# Side-chain replacements in a minibinder against a DUF4365 domain-containing protein

The target was a DUF4365 domain-containing protein from Flavobacteriaceae.

Target sequence: MKNETLQLIEFVTSELSKAGFTIAPDTNRVAGLDFLITAPTGKTSELQLRSIQVEDEESIKIQKLDYGQVAGHRFLGLVTVIEDAPRAFYIIPSATFTTADNVIFFEHTMEMMPHLSHWELKVFTGAIPKLAQYEISNFYKI

Starting minibinder sequence: MSPEEREADVLLDILDLFEAKGLLTEEKFPNLPEFKEILRALRAGEVKGFKEVVDAMTSEEVRELERFEKQLGNDPEFQALVARAQ

Predicted starting complex, target first:
């Protein structure tokens, strides 16, 4: 496991803990960035983590066959990284990608080449106010 | 051959078909040599999963491949390749 991955997990664990969530690895998934989170209410959700180095990357891509089906209990955890430090954590419902706005959220479907099908999330200065709705304090509203 | 290795093999042939039809060129797809090299590594079992392949493409390149797929549609050569991946 890379040091960058450990730093990412530590940051997310800290942010979730501050909000009263518990976090555990999702043992039904192979990658080390898949988790089960349990809210203070007892609600359990699936969380897959991705990070973006905001200075160097315009977007992240989420391979559809790797992520799995969109579901109400499945979330994308996005961590923005600036100067090699995690800065913000967003919890985004997976359903957000199927209602693509073609500004921040994009859907790319290649029916005959399905391993190339993916969602894309662009992060730029103008996107930050819109991403704020996905901050952990808003989790129960989404 | 694993399903991923078979799909990489078929994808290489699809790219060759796009080139043969005049749809795909290195001028329009500058990362094409790198893209093919990643696919060859995946076909050989030297790399696992399609993440690196997807990460190598720009949004413009993805849209072009999507367009070529739709343009060929029911082309018999293309459909034969697609069937081989399933």
């Amino acid at each position: 496991m890379k040091n960058e991955t450990l730093q990412l997990i530590e940051f997310v664990t800290s942010e979730l803990s501050k909000a009263g969530f518990t976090i555990a690895p999702d043992t039904n998934r192979v990658a080390g960035l898949d988790f089960l989170i349990t809210a203070p209410t007892g609600k359990t959700s699936e969380l897959q983590l991705r990070s973006i180095q905001v200075e160097d990357e315009e977007s992240i891509k989420i391979q559809k066959l790797d992520y799995g089906q969109v579901a109400g209990h499945r979330f994308l955890g996005l961590v923005t990284v600036i100067e090699d430090a995690p800065r913000a954590f967003y919890i985004i419902p997976s359903a957000t990608f199927t209602t693509a706005d073609n500004v921040i959220f994009f859907e790319h479907t290649m029916e005959m080449m399905p391993h190339l099908s993916h969602w894309e999330l662009k992060v730029f200065t103008g996107a930050i106010p819109k991403l704020a709705q996905y901050e952990i304090s808003n989790f129960y509203k989404i | 051959m694993s399903p991923e290795e078979r799909e990489a093999d078929v994808l290489l042939d699809i790219l060759d078909l796009f080139e043969a039809k005049g749809l795909l060129t290195e001028e329009k797809f500058p990362n094409l040599p790198e893209f093919k090299e990643i696919l060859r590594a995946l076909r050989a079992g030297e790399v696992k999963g399609f993440k690196e392949v997807v990460d190598a493409m720009t949004s413009e390149e993805v849209r072009e491949l999507e367009r070529f797929e739709k343009q060929l549609g029911n082309d018999p050569e293309f459909q034969a390749l697609v069937a081989r991946a399933q």

All structures and outcomes described here were computed predictions, and none was confirmed by experiment.

## Binder helices facing the target's methionine-rich loop

The first candidate, E66D, ranked level with its parent, the starting design. Glu66, on binder helix 4, had rested against target Met110, whereas the shorter aspartate only grazed target Thr109 and Met110. The charge was preserved while the packing loosened, which suggested that this particular contact contributed little. The replacement was not kept.

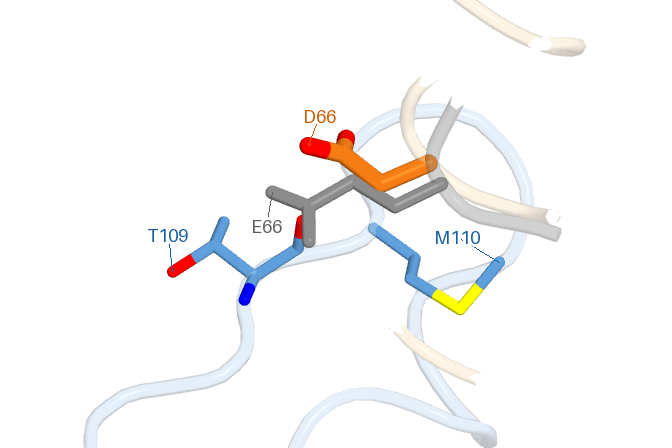
Binder replacement E66D beside target Thr109 and Met110, with the old side chain in gray, the new one in orange and target residues in blue. Throughout, dashed lines are the polar contacts of just the one model drawn; the description keeps to bonds found in a majority of the models.

With L11A, on helix 1, predicted affinity was essentially unchanged. Leu11 had spanned target Met113 and Leu116, and alanine reached only Met113. Elsewhere, binder Val53 met target Leu116 and binder Val54 met target Gln63, while binder Glu69 lost its packing and hydrogen bond with target Met113. These gains and losses may have offset one another, and the parent retained Leu11.

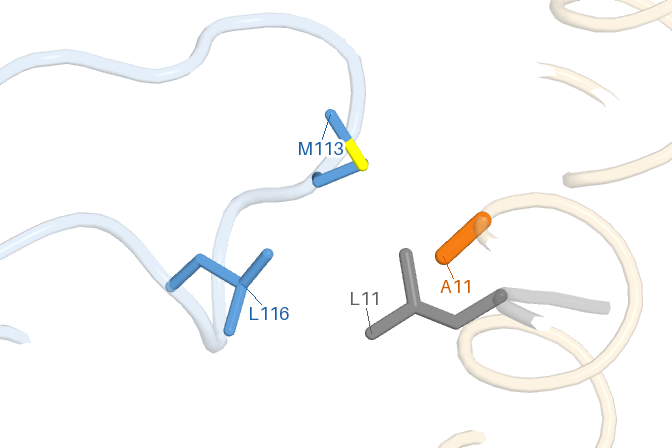
The L11A replacement, shown with target Met113 and Leu116.

L65I was computed to be neutral. Leu65 on helix 4 had lain against target Met110; isoleucine kept that contact and also reached target Met113, and binder Val54 again met target Gln63. Either aliphatic isomer appeared to suit the flexible, nonpolar methionines, but the added contacts brought no advantage and the parent stood.

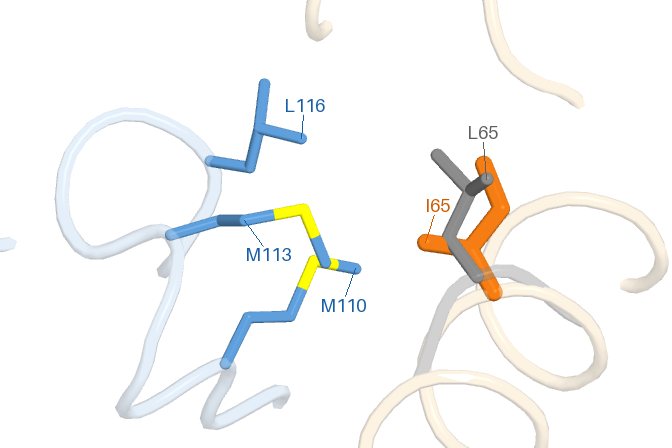
Binder L65I near target Met110, Met113 and Leu116.

The V82A candidate ranked about the same as the parent and was set aside. Both valine and alanine at this helix 5 position made contact with target Met112. A methyl group evidently sufficed to reach the methionine, so the extra bulk of valine seemed dispensable.

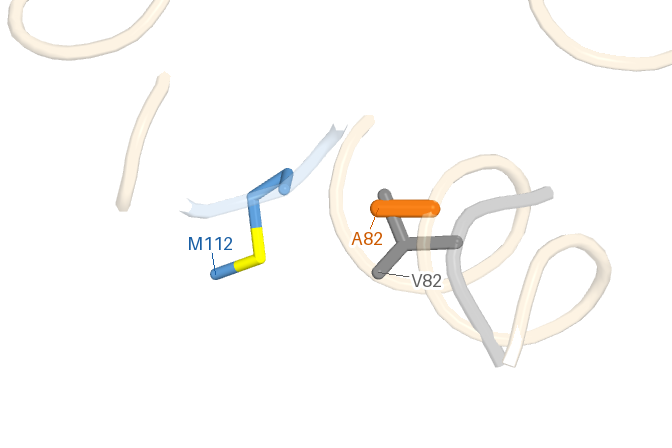
Close-up of V82A and target Met112.

## Helix 3 and positions on the neighboring helices

V54L left the modelled interface neither better nor worse. Val54, on helix 3, had formed a main-chain hydrogen bond to target Lys61 and nestled among target Lys61, Leu116 and His118. Leucine preserved all of this and added target Gln63, while binder Glu66 gained a hydrogen bond to the backbone of target Thr109. The site apparently had room for a larger hydrophobic group without rewarding it, and valine stayed.

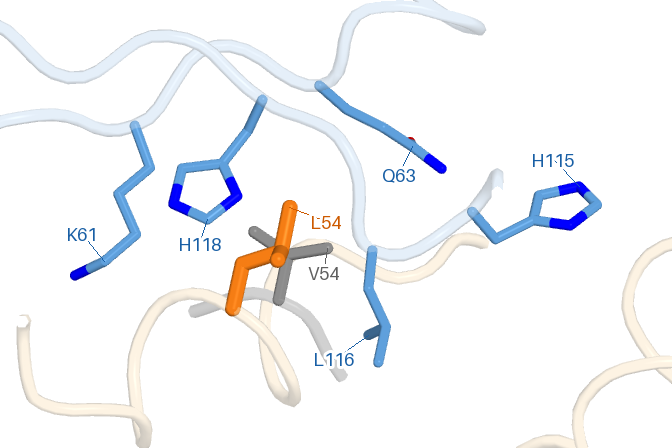
V54L among target Lys61, Gln63, His115, Leu116 and His118.

Predicted affinity fell sharply with F50N. In the parent, Phe50 on helix 3 had packed against target His115, a pairing in which aromatic and imidazole rings can share a broad surface. With asparagine, the binder could not be placed reliably on the target, so no new contacts could be assigned. Loss of the large ring was a plausible cause, and the candidate was discarded.

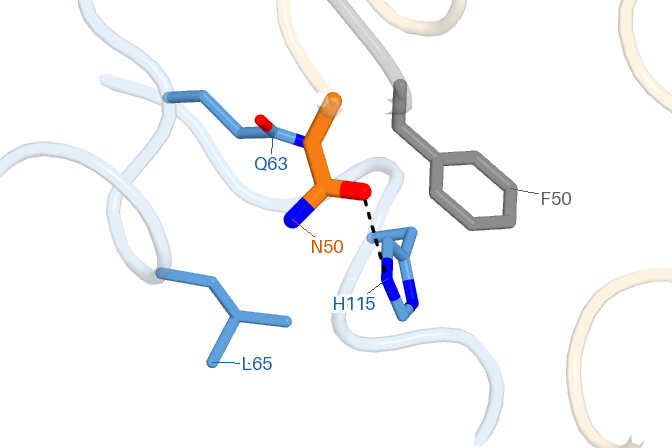
Binder F50N with Gln63, Leu65 and His115 of the target.

F50Y ranked on a par with the parent. Tyrosine lay against target His115 just as phenylalanine had, consistent with the aromatic ring being the useful feature of this position. The added hydroxyl made no new interaction with the target, and Phe50 was retained.

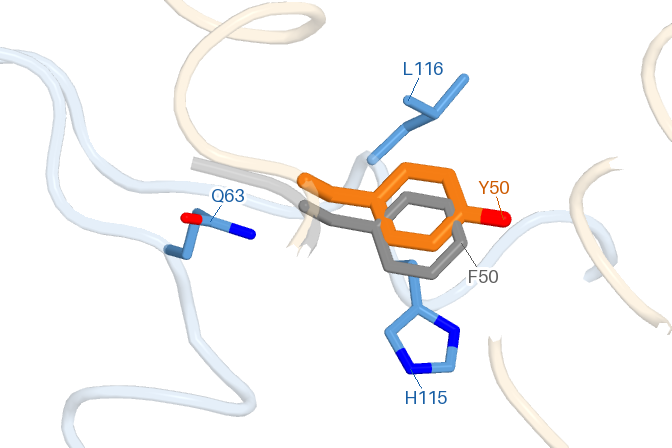
F50Y alongside target Gln63, His115 and Leu116.

On helix 4, E66M had no appreciable effect on predicted affinity. Methionine maintained the contact that Glu66 had made with target Met110 and extended it to target His108. Since both a shorter acid and an uncharged chain were tolerated, neither charge nor reach seemed decisive at position 66. The parent was unchanged.

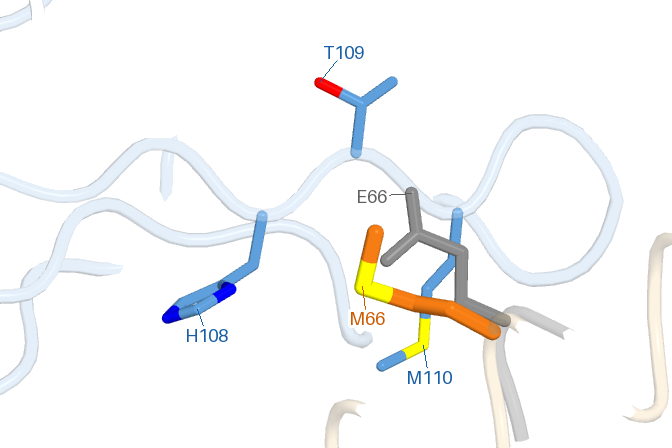
Binder E66M next to target His108, Thr109 and Met110.

The F50Q candidate ranked far lower than the parent and was dropped. Where phenylalanine had rested on target His115, glutamine left the arrangement of the complex uncertain. Its extra methylene relative to asparagine did not help, suggesting that a longer polar amide was still no substitute for a ring.

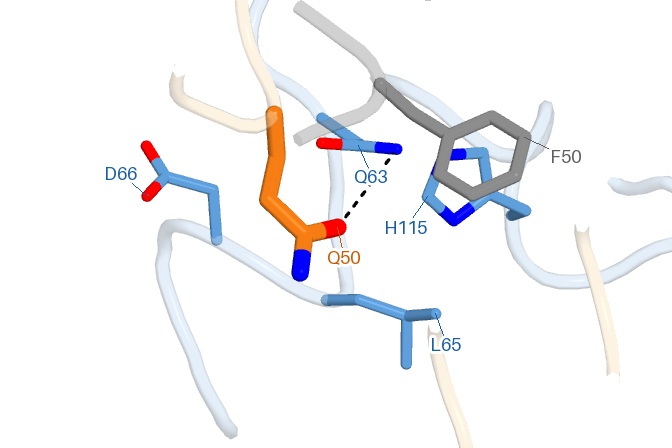
Binder F50Q with the target's Gln63, Leu65, Asp66 and His115.

Q79I, on helix 5, was expected neither to help nor to hurt. Gln79 had only brushed target Met112, and isoleucine made no persistent contact with the target. The position seemed too peripheral for a short, branched hydrophobic side chain to matter, and glutamine remained.

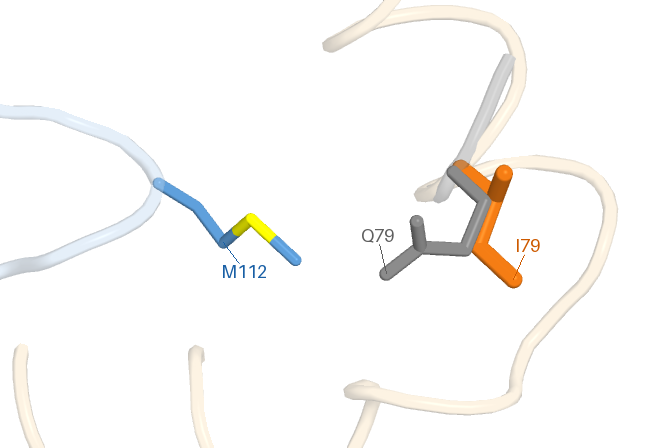
The Q79I replacement and target Met112.

F50K was computed to be strongly unfavorable and was not adopted. The contact between Phe50 and target His115 gave way to a complex with no dependable geometry. Lysine offers a long aliphatic stem, but it is flexible and charged. Together with the asparagine, glutamine and tyrosine candidates, this pointed to a need for an aromatic ring, whether to meet the histidine, to support the binder's own fold, or both.

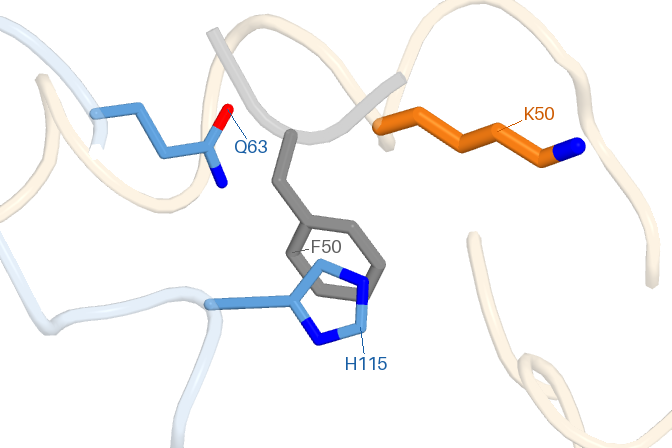
F50K shown with target Gln63 and His115.

The ranking held steady with D55N. Aspartate and asparagine at this helix 3 position each made only glancing contact with target Lys61, so removing the negative charge apparently sacrificed no important salt bridge. Binder Val54 gained contact with target Gln63, and binder Arg63 came near the similarly charged target Lys122. The parent kept Asp55.

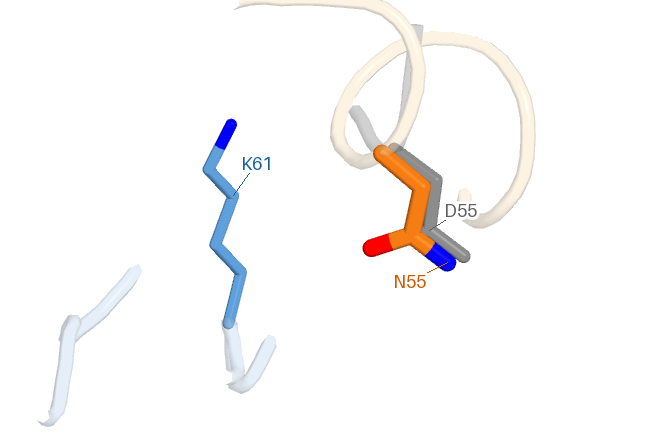
Close-up of D55N beside target Lys61.

## Hydrogen-bonding positions across the interface

E7T raised predicted affinity, and this candidate became the parent. Glu7 on helix 1 had both packed against target His115 and formed a hydrogen bond with it; threonine kept only the packing. The contacts alone did not explain the gain. One possibility was that a compact, neutral residue cost less to place beside the histidine than a flexible carboxylate, which must shed water and lose mobility.

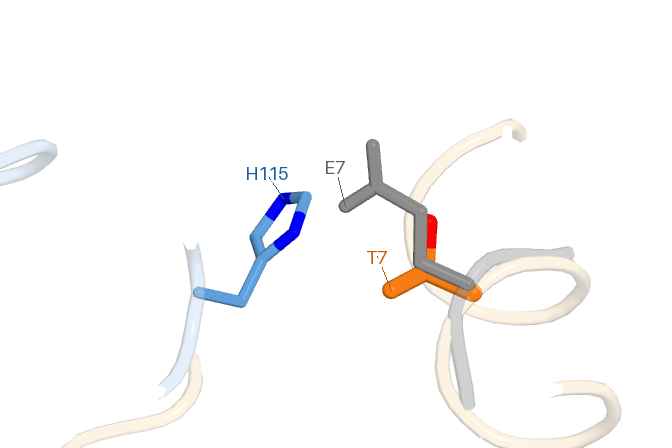
The E7T replacement next to target His115.

The modelled interface improved when K51Q was added to the Thr7 parent, and the replacement was carried forward. Lys51 on helix 3 had bonded to target Gln63 through its own main chain, whereas glutamine formed hydrogen bonds to the backbone of target Lys61 and Gln63. Binder Phe50 also gained contact with target Gln63, although binder Val54 lost its main-chain bond to target Lys61. An amide can both donate and accept hydrogen bonds, which probably suited the exposed backbone of this target strand. Removing a positive charge near target Lys61 may also have contributed.

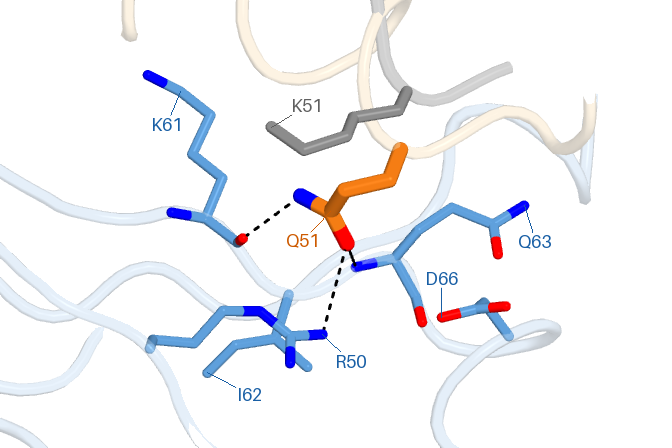
Binder K51Q with target Arg50, Lys61, Ile62, Gln63 and Asp66.

E69L ranked about even with the E7T+K51Q parent and was not retained. Glu69 on helix 4 had lain across target Met110, Met112 and Met113, bonding to the backbone of target Glu111, Met112 and Met113. Leucine kept only nonpolar contact with Met110 and Met113. Binder Phe18 and Phe35 also parted from target Met113 and Leu116, respectively, while binder Gln51 settled against target Gln63. That these losses cost so little was not explained by the contacts, though no longer having to bury a charge may have compensated.

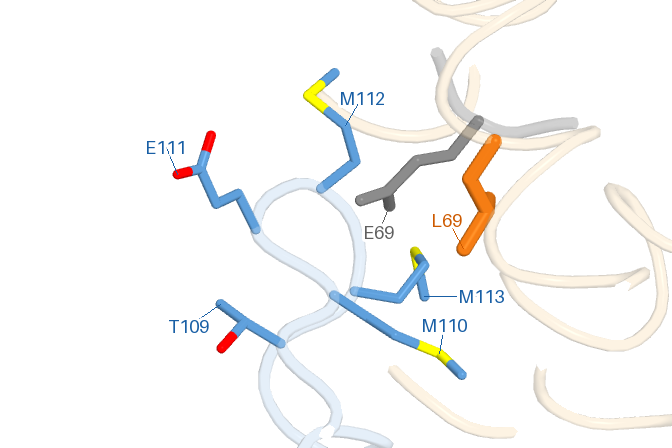
E69L beside the target segment from Thr109 to Met113.

With M57E, the modelled interface deteriorated, and the parent kept methionine. In the loop after helix 3, both residues made the same main-chain hydrogen bond to target Lys61, so that contact did not account for the difference. Met57 had touched target Leu116 in the starting design, hinting at partly nonpolar surroundings in which a carboxylate would be poorly accommodated.

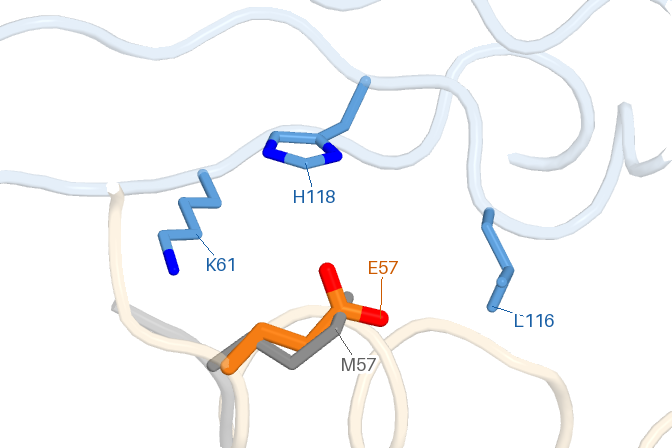
M57E near target Lys61, Leu116 and His118.

## Packing along helices 4 and 5

V62A was computed to be favorable and joined E7T+K51Q in the parent. Val62 on helix 4 had contacted target His108 and His118, whereas alanine touched only His108. The gain therefore could not be traced to added contact. Alanine favors helices more than β-branched valine does, and its smaller size may have eased the fit against the target strands, but both explanations remained inferences.

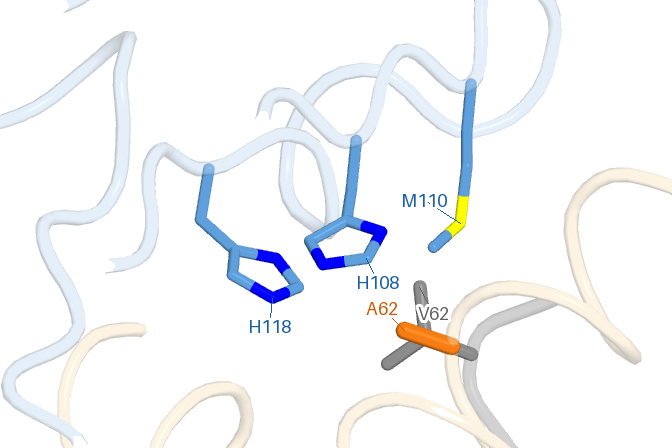
Binder V62A with target His108, Met110 and His118.

Against the E7T+K51Q+V62A parent, Q79Y scarcely moved predicted affinity. Tyrosine packed against target Met112, which glutamine had merely skimmed. Binder Ser59 gained a hydrogen bond to target Lys122, and binder Glu69 lost its packing with target Glu111. As with isoleucine, the extent of contact at position 79 appeared unimportant, and the replacement was left out.

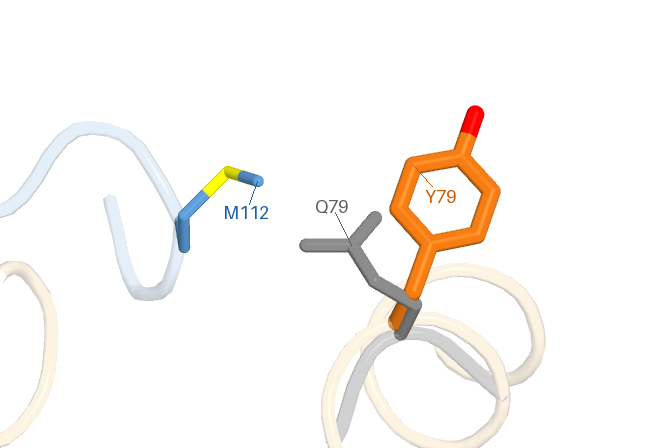
Close-up of Q79Y with target Met112.

The L72F candidate ranked alongside the parent and did not displace it. Neither leucine nor phenylalanine at this helix 4 position engaged the target consistently. Binder Glu66 gained contact with target Thr109 but lost a hydrogen bond to target His108, and binder Phe18 and Phe35 lost their respective contacts with target Met113 and Leu116. The larger ring may have shifted the helices slightly without net effect.

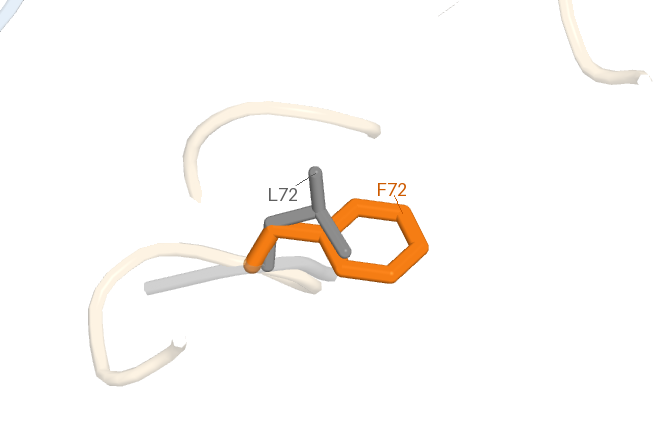
The L72F replacement, with no target residue near enough to be drawn.

## The interface as a whole

The highest-ranking design carried E7T+K51Q+V62A, and its predicted affinity was far above that of the starting design.

Final minibinder sequence: MSPEERTADVLLDILDLFEAKGLLTEEKFPNLPEFKEILRALRAGEVKGFQEVVDAMTSEEARELERFEKQLGNDPEFQALVARAQ

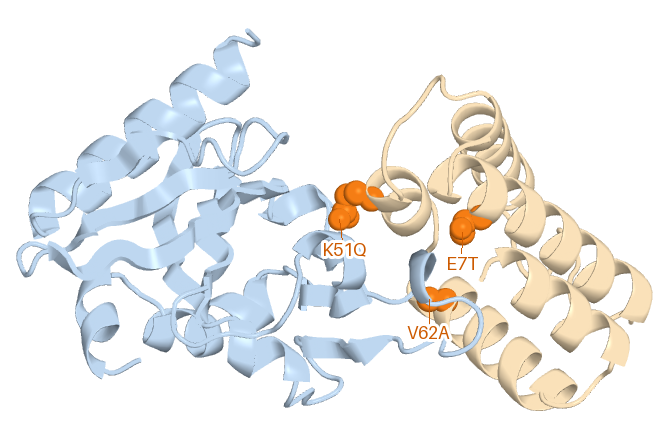
The whole final complex, with the target in pale blue, the binder in pale orange and side chains that differ from the start as orange spheres.

The predictions favored a binder that covered the target's methionine-rich loop, the adjacent His115 and Leu116, and the strand bearing Lys61 and Gln63. The clearest preference was for an aromatic residue, phenylalanine or tyrosine, at binder position 50 against target His115. Glutamine was preferred to lysine at position 51, where it bonded to the strand backbone. Smaller residues were favored at two positions facing target histidines: threonine over glutamate at position 7, and alanine over valine at position 62.

In the confidently modelled final complex, binder Leu11, Ile14, Phe18, Leu65, Phe78 and Val82 supplied a nonpolar surface for the target methionines, while binder Phe35 and Val54 met target Leu116. Binder Ser59, Glu66 and Glu69 formed hydrogen bonds to target Glu120, His108 and the loop backbone, respectively. Positions 11, 54, 55, 65, 66, 69, 72, 79 and 82 tolerated the individual replacements tried, and extra contact there did not by itself raise the ranking. The choices to avoid, according to the predictions, were an acidic residue in place of Met57 and, above all, an amide or lysine in place of the ring at position 50.